Interviewer: The target is an ester cyclase from Labilithrix luteola, possibly one domain of it: MNHSPSTPNPPAGPKGLVPIVRAMREGIPDLRYRIDDLIVTDDAAAVRLWVTGTHEGSLFGLAPTHRRFEVAQMNFERFREGRIVAHHRLTDELGMMRQLGIVG

The starting binder is a nanobody, numbered sequentially along its chain: QVQLQESGGGLVMTGGSLRLSCAVSGRTSSVGSVAWFRQAPGKEREFVSGMMLLLGSTYSADSVKDRFTISRDKTKNTVYLQMNSLKPEDTAVYYCAAASSYFAFSDEDESSYAYWGQGTQVTVSS

How does it sit?

Designer: The structures and every change in binding are computed, not measured. In CDR3, S101 and the backbones of Y102 and F103 hydrogen-bond to the target's helical E93, and F103 packs among the target's F60, M96 and M97. CDR2 covers the target's loop residues F60, I102 and V103, while binder Y59 and E108 rest on target P19.

Interviewer: S106 in CDR3 only grazes target P19 and I20. Does S106→W improve recognition?

Designer: No, predicted recognition worsens, and the variant has no reliable pose. The large indole may be hard to accommodate in the loop as it stands.

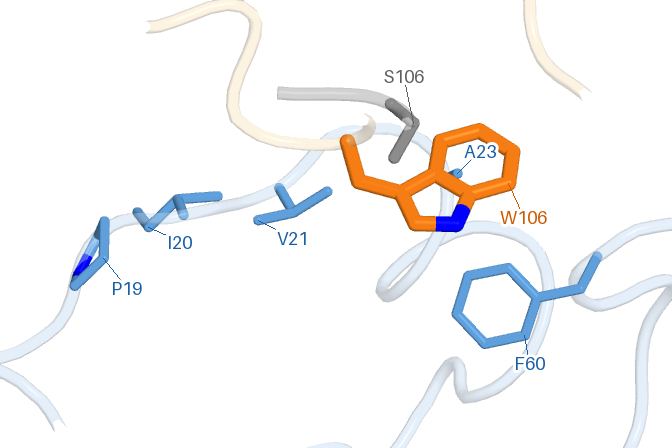
S106→W near target P19, I20 and F60, with the old side chain gray, the new one orange and target residues blue. The close-ups each come from a single predicted structure, whose polar contacts are dashed; the discussion ignores those that don't recur across predictions.

Interviewer: Binder Y59 and E108 lie on target P19, and F105 on target F60. Is Y59→A/F105→L/E108→S favourable?

Designer: No, it is predicted to be highly unfavourable. Three contacting side chains shrink together, probably removing packing, but their effects can't be separated.

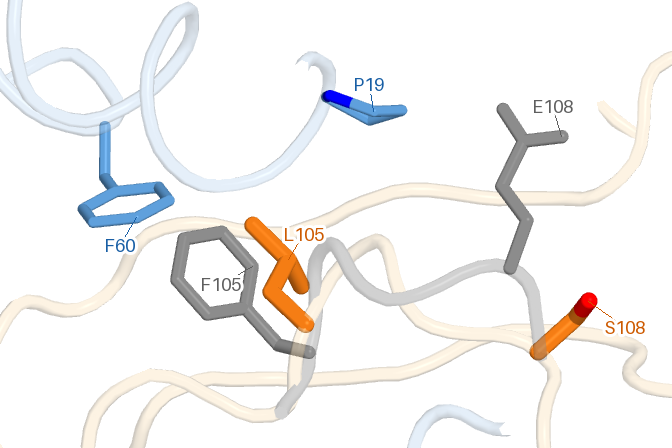
F105→L and E108→S beside target P19 and F60.

Interviewer: L54 in CDR2 packs against target M97 and V103, while S106 skims target P19 and I20. What does L54→F/S106→W do to the complex?

Designer: It greatly weakens the modelled complex. This fares worse than the tryptophan alone, hinting that a ring at 54 is an added burden.

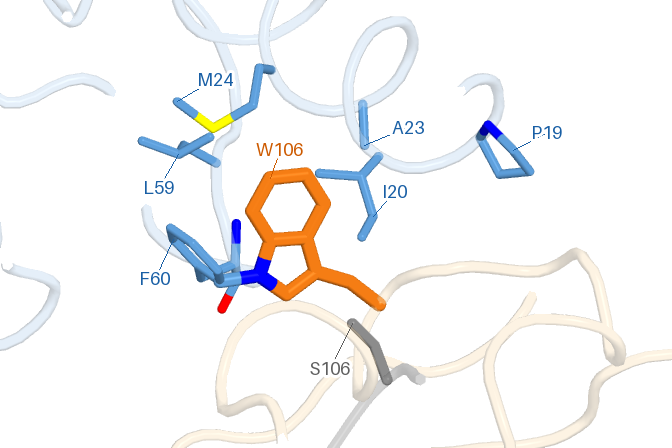
S106→W with target P19, I20, A23, M24, L59 and F60.

Interviewer: Y102 lies against target M97 and bonds to target E93 through its backbone. Does Y102→R improve recognition?

Designer: No, predicted recognition is far worse, with no dependable pose. Arginine might look suited to a nearby glutamate, but it probably replaces the ring's packing on methionine poorly.

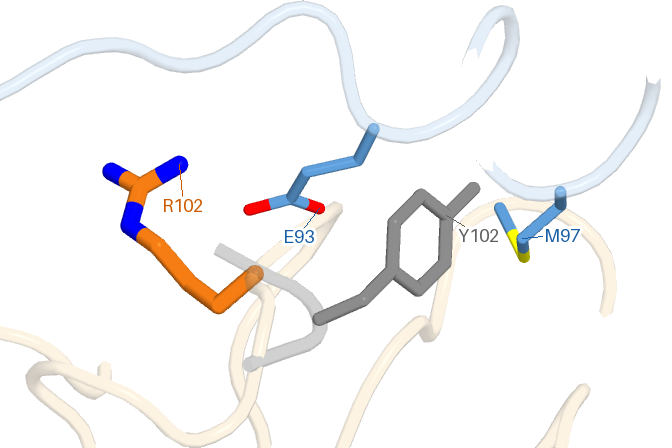
Y102→R beside target E93 and M97.

Interviewer: S106 brushes target P19 and I20, E108 rests on that proline, and S111 has no steady contact. Is S106→W/E108→M/S111→G favourable?

Designer: Yes, it is predicted to be favourable and becomes the parent, the design that further mutations build on. W106 packs against target I20, A23, M24, L59 and F60, M108 keeps the proline contact, and G111 stays off the target. Binder Y102 also gains packing on target E93.

Since tryptophan alone did worse, context matters. Methionine may suit this nonpolar patch better than glutamate, or glycine may let the loop adjust.

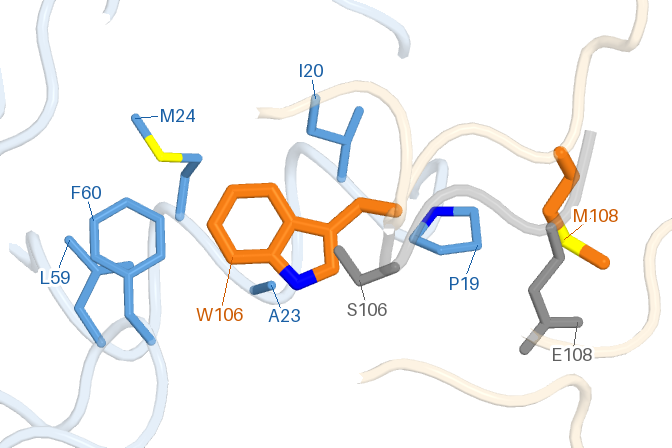
S106→W and E108→M with target P19, I20, A23, M24, L59 and F60.

Interviewer: S101 hydrogen-bonds to target E93, and F103 sits among target F60, E93, M96 and M97. What does S101→K/F103→N do to the complex?

Designer: It weakens it sharply in the prediction. Asparagine probably can't fill the phenylalanine's greasy site, and lysine may overshoot the serine's short bond. Either could be responsible.

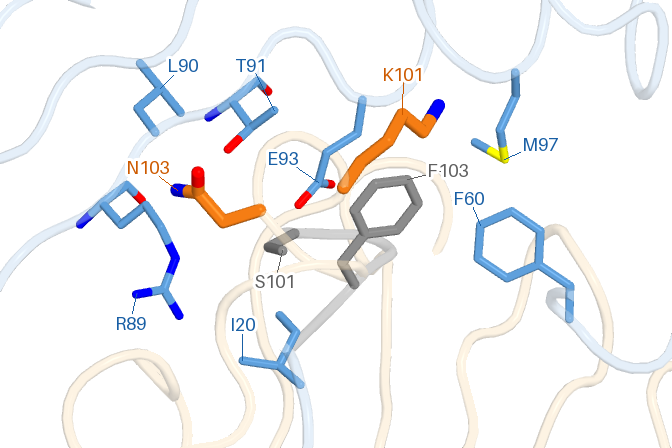
S101→K and F103→N overlaid on the parent's pose, near target F60, E93 and M97.

Interviewer: Binder Y59 touches target P19, S101 bonds to target E93, and Y102 contacts target E93 and M97. Does Y59→I/S101→P/Y102→H improve recognition?

Designer: No, computed recognition falls steeply. Proline has no hydroxyl to offer the glutamate, and both tyrosines become smaller, so several losses may combine.

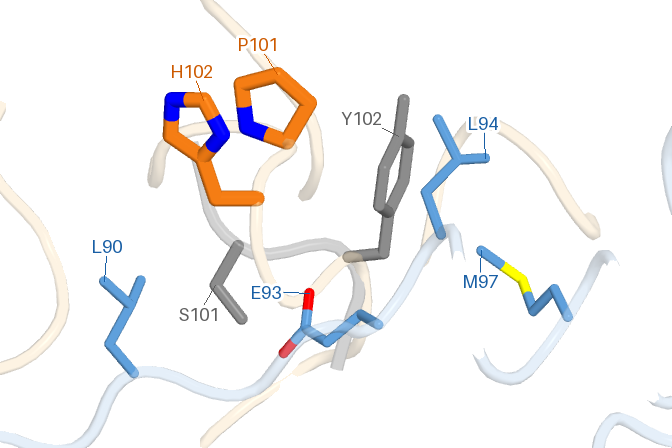
S101→P and Y102→H overlaid on the parent's pose, near target E93, L94 and M97.

Interviewer: S57 packs on target F60 and hydrogen-bonds to its backbone. Binder Y59 covers target P19, and F103 lies between target F60 and the E93 helix. Is S57→L/Y59→W/F103→L favourable?

Designer: No, it is predicted to be very unfavourable. All three replacements are hydrophobic, so shape may matter as much as greasiness, though no single mutation can be blamed.

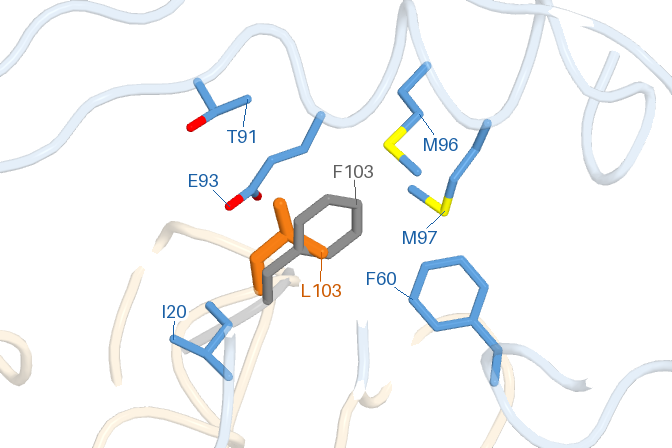
F103→L overlaid on the parent's pose, among target I20, F60, E93, M96 and M97.

Interviewer: F105 in CDR3 leans on target F60. What does F105→P do to the complex?

Designer: It strengthens the modelled complex, and this is the new parent. P105 has no steady target contact, but its neighbours shift. Binder F103 reaches target I20, while W106 gains packing on target P19 and a backbone-to-backbone hydrogen bond with target I20. Packing is lost between binder M52 and target M97, binder L55 and target I102, and binder W106 and target A23.

Proline restricts the backbone, so it may hold CDR3 in a shape that fits better.

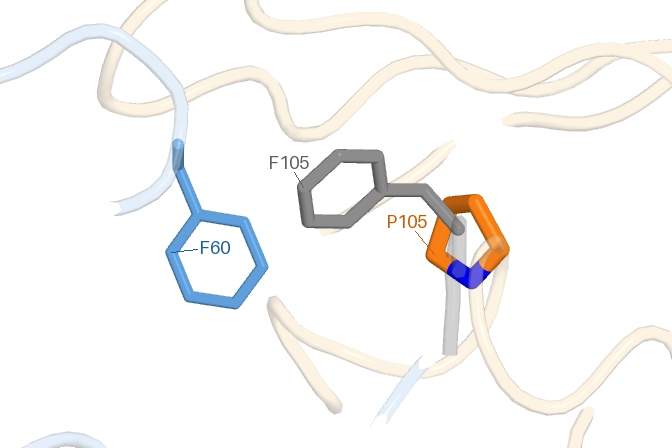
F105→P beside target F60.

Interviewer: L55 now barely reaches target F60, L62 and I102, while F103 contacts target I20, F60, E93, M96 and M97. Does L55→Y/F103→K improve recognition?

Designer: No, predicted recognition is much poorer. Burying lysine's charge among mostly nonpolar residues is a plausible cause, although the tyrosine may contribute.

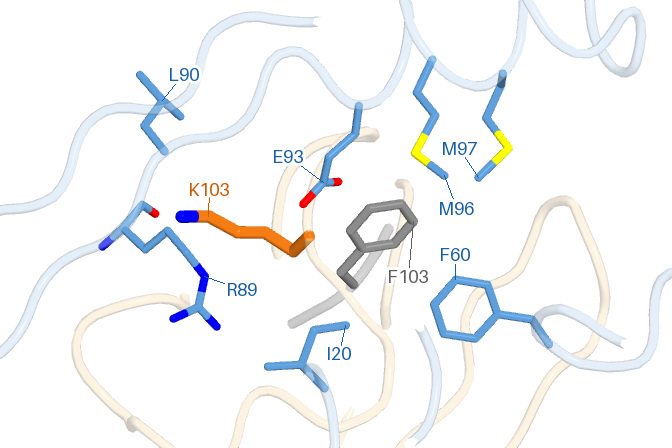
F103→K overlaid on the parent's pose, among target I20, F60, E93, M96 and M97.

Interviewer: Is Y59→G/F103→L favourable, with binder Y59 on target P19 and F103 in that same site?

Designer: No, the prediction is strongly unfavourable, and no convincing pose emerges. Glycine leaves no side chain to cover the proline, and leucine probably fills the site less fully than a flat ring.

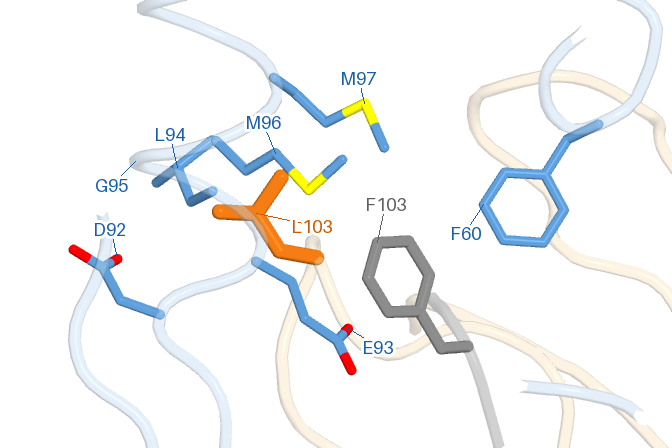
F103→L overlaid on the parent's pose, near target F60, E93, M96 and M97.

Interviewer: In CDR2, L54 packs on target M97 and V103, and S57 touches target F60 and bonds to its backbone. What does L54→N/S57→I do to the complex?

Designer: It is predicted to strengthen it, and both mutations enter the parent. I57 gives up the hydrogen bond but packs on target F60 and L62. N54 only skims target L94, M97 and V103, and binder L55 now packs on that valine. Extra nonpolar contact at 57 may outweigh the lost bond, though neither mutation is tested alone.

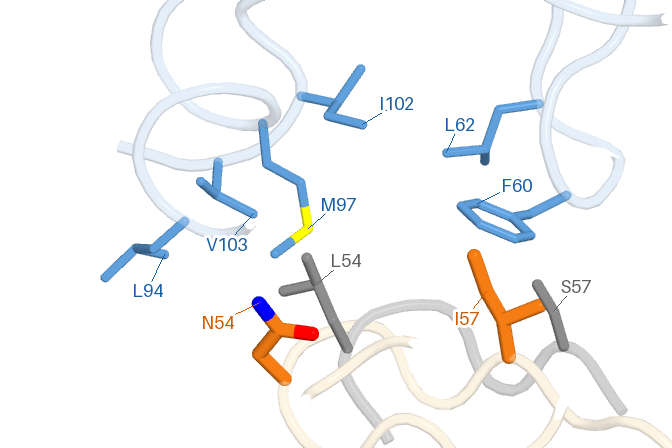
L54→N and S57→I with target F60, L62, L94, M97, I102 and V103.

Interviewer: M52 packs on target F60, and in this parent D107 forms a salt bridge with R89 on a target strand. Does M52→L/D107→Y improve recognition?

Designer: No, expected recognition drops sharply. Tyrosine removes the charge pairing, and branched leucine may fit less easily than flexible methionine.

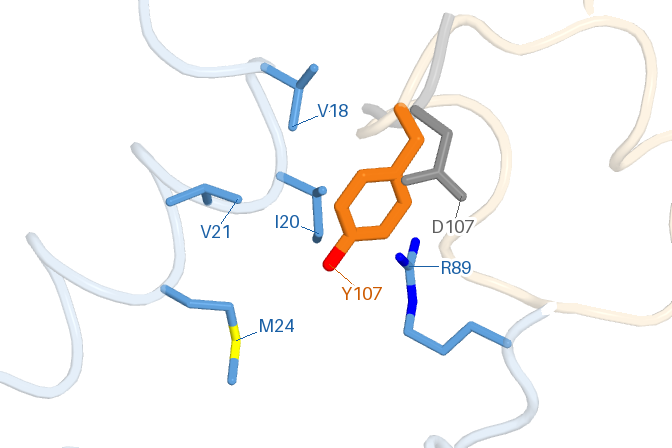
D107→Y overlaid on the parent's pose, near target V18, I20 and R89.

Interviewer: L55 touches target V103, Y102 lies along target E93, L94 and M97, and W106 covers target P19, I20 and F60. Is L55→G/Y102→E/W106→K favourable?

Designer: No, it is computed to be highly unfavourable. Three packing side chains go, and two charges arrive at largely nonpolar surfaces. The new glutamate may also repel target E93.

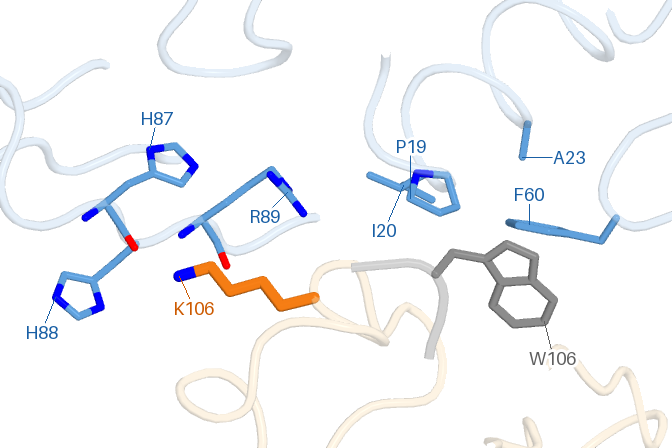
W106→K overlaid on the parent's pose, near target P19, I20, A23 and F60.

Interviewer: F103 sits between target I20, F60 and the E93 helix, and D107 pairs with target R89. What does F103→Y/D107→G do to the complex?

Designer: It greatly weakens the predicted complex. The added hydroxyl may not fit, or losing the salt bridge may be enough.

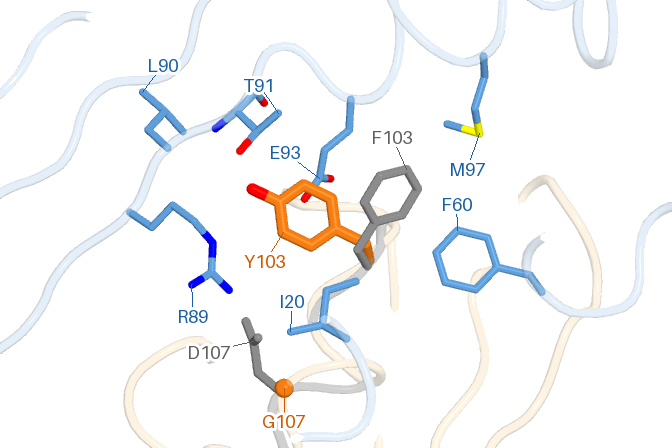
F103→Y and D107→G overlaid on the parent's pose, near target F60, R89, E93 and M97.

Interviewer: S101 hydrogen-bonds to target E93. Does S101→Y improve recognition?

Designer: No, predicted recognition is far worse, with no trustworthy pose. Tyrosine keeps a hydroxyl but holds it much farther out, so this position probably needs a small side chain that can donate a bond.

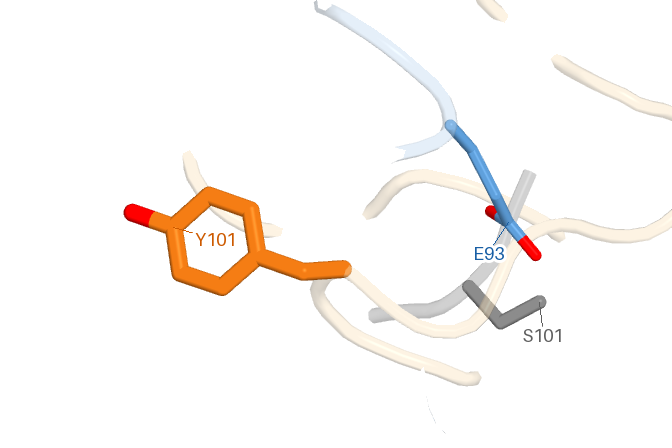
S101→Y overlaid on the parent's pose, beside target E93.

Interviewer: Which design comes out best?

Designer: The one carrying L54→N/S57→I/F105→P/S106→W/E108→M/S111→G. It is predicted to bind far better than the start, with a confidently modelled interface.

Its sequence is: QVQLQESGGGLVMTGGSLRLSCAVSGRTSSVGSVAWFRQAPGKEREFVSGMMLNLGITYSADSVKDRFTISRDKTKNTVYLQMNSLKPEDTAVYYCAAASSYFAPWDMDEGSYAYWGQGTQVTVSS

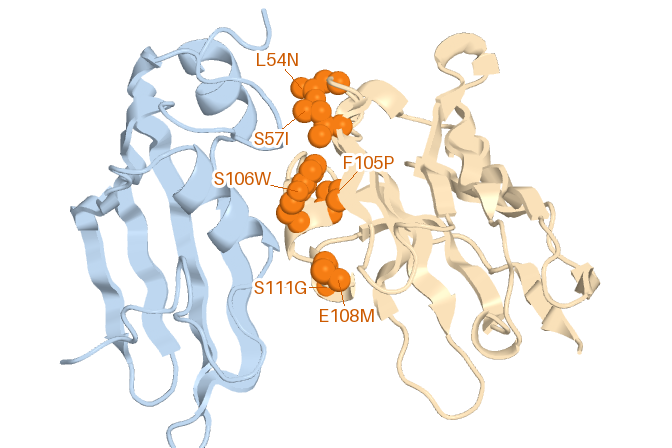
The final complex, with the target pale blue, the binder pale orange and the side chains that differ from the start as orange spheres.

Interviewer: What does this target want from a binder?

Designer: The predictions favour a hydrophobic face anchored by a few polar bonds. Around target E93, they favour a small donor at binder 101, tyrosine at 102 and phenylalanine at 103, which also reaches the target's F60 and both helical methionines. Every variant replacing that phenylalanine fares far worse, though each carries other mutations.

Against target P19 and I20, they favour binder W106, with Y59 and M108 on the proline and P105 apparently shaping the loop. The tryptophan appears in an improvement only alongside M108 and G111. Binder D107 supplies an acid for target R89, and nonpolar M52, L55 and I57 cover the target's F60, L62 and V103.

The predictions argue against bulk at binder 101, charges at 102, 103 or 106, and combinations that strip away Y59 or D107.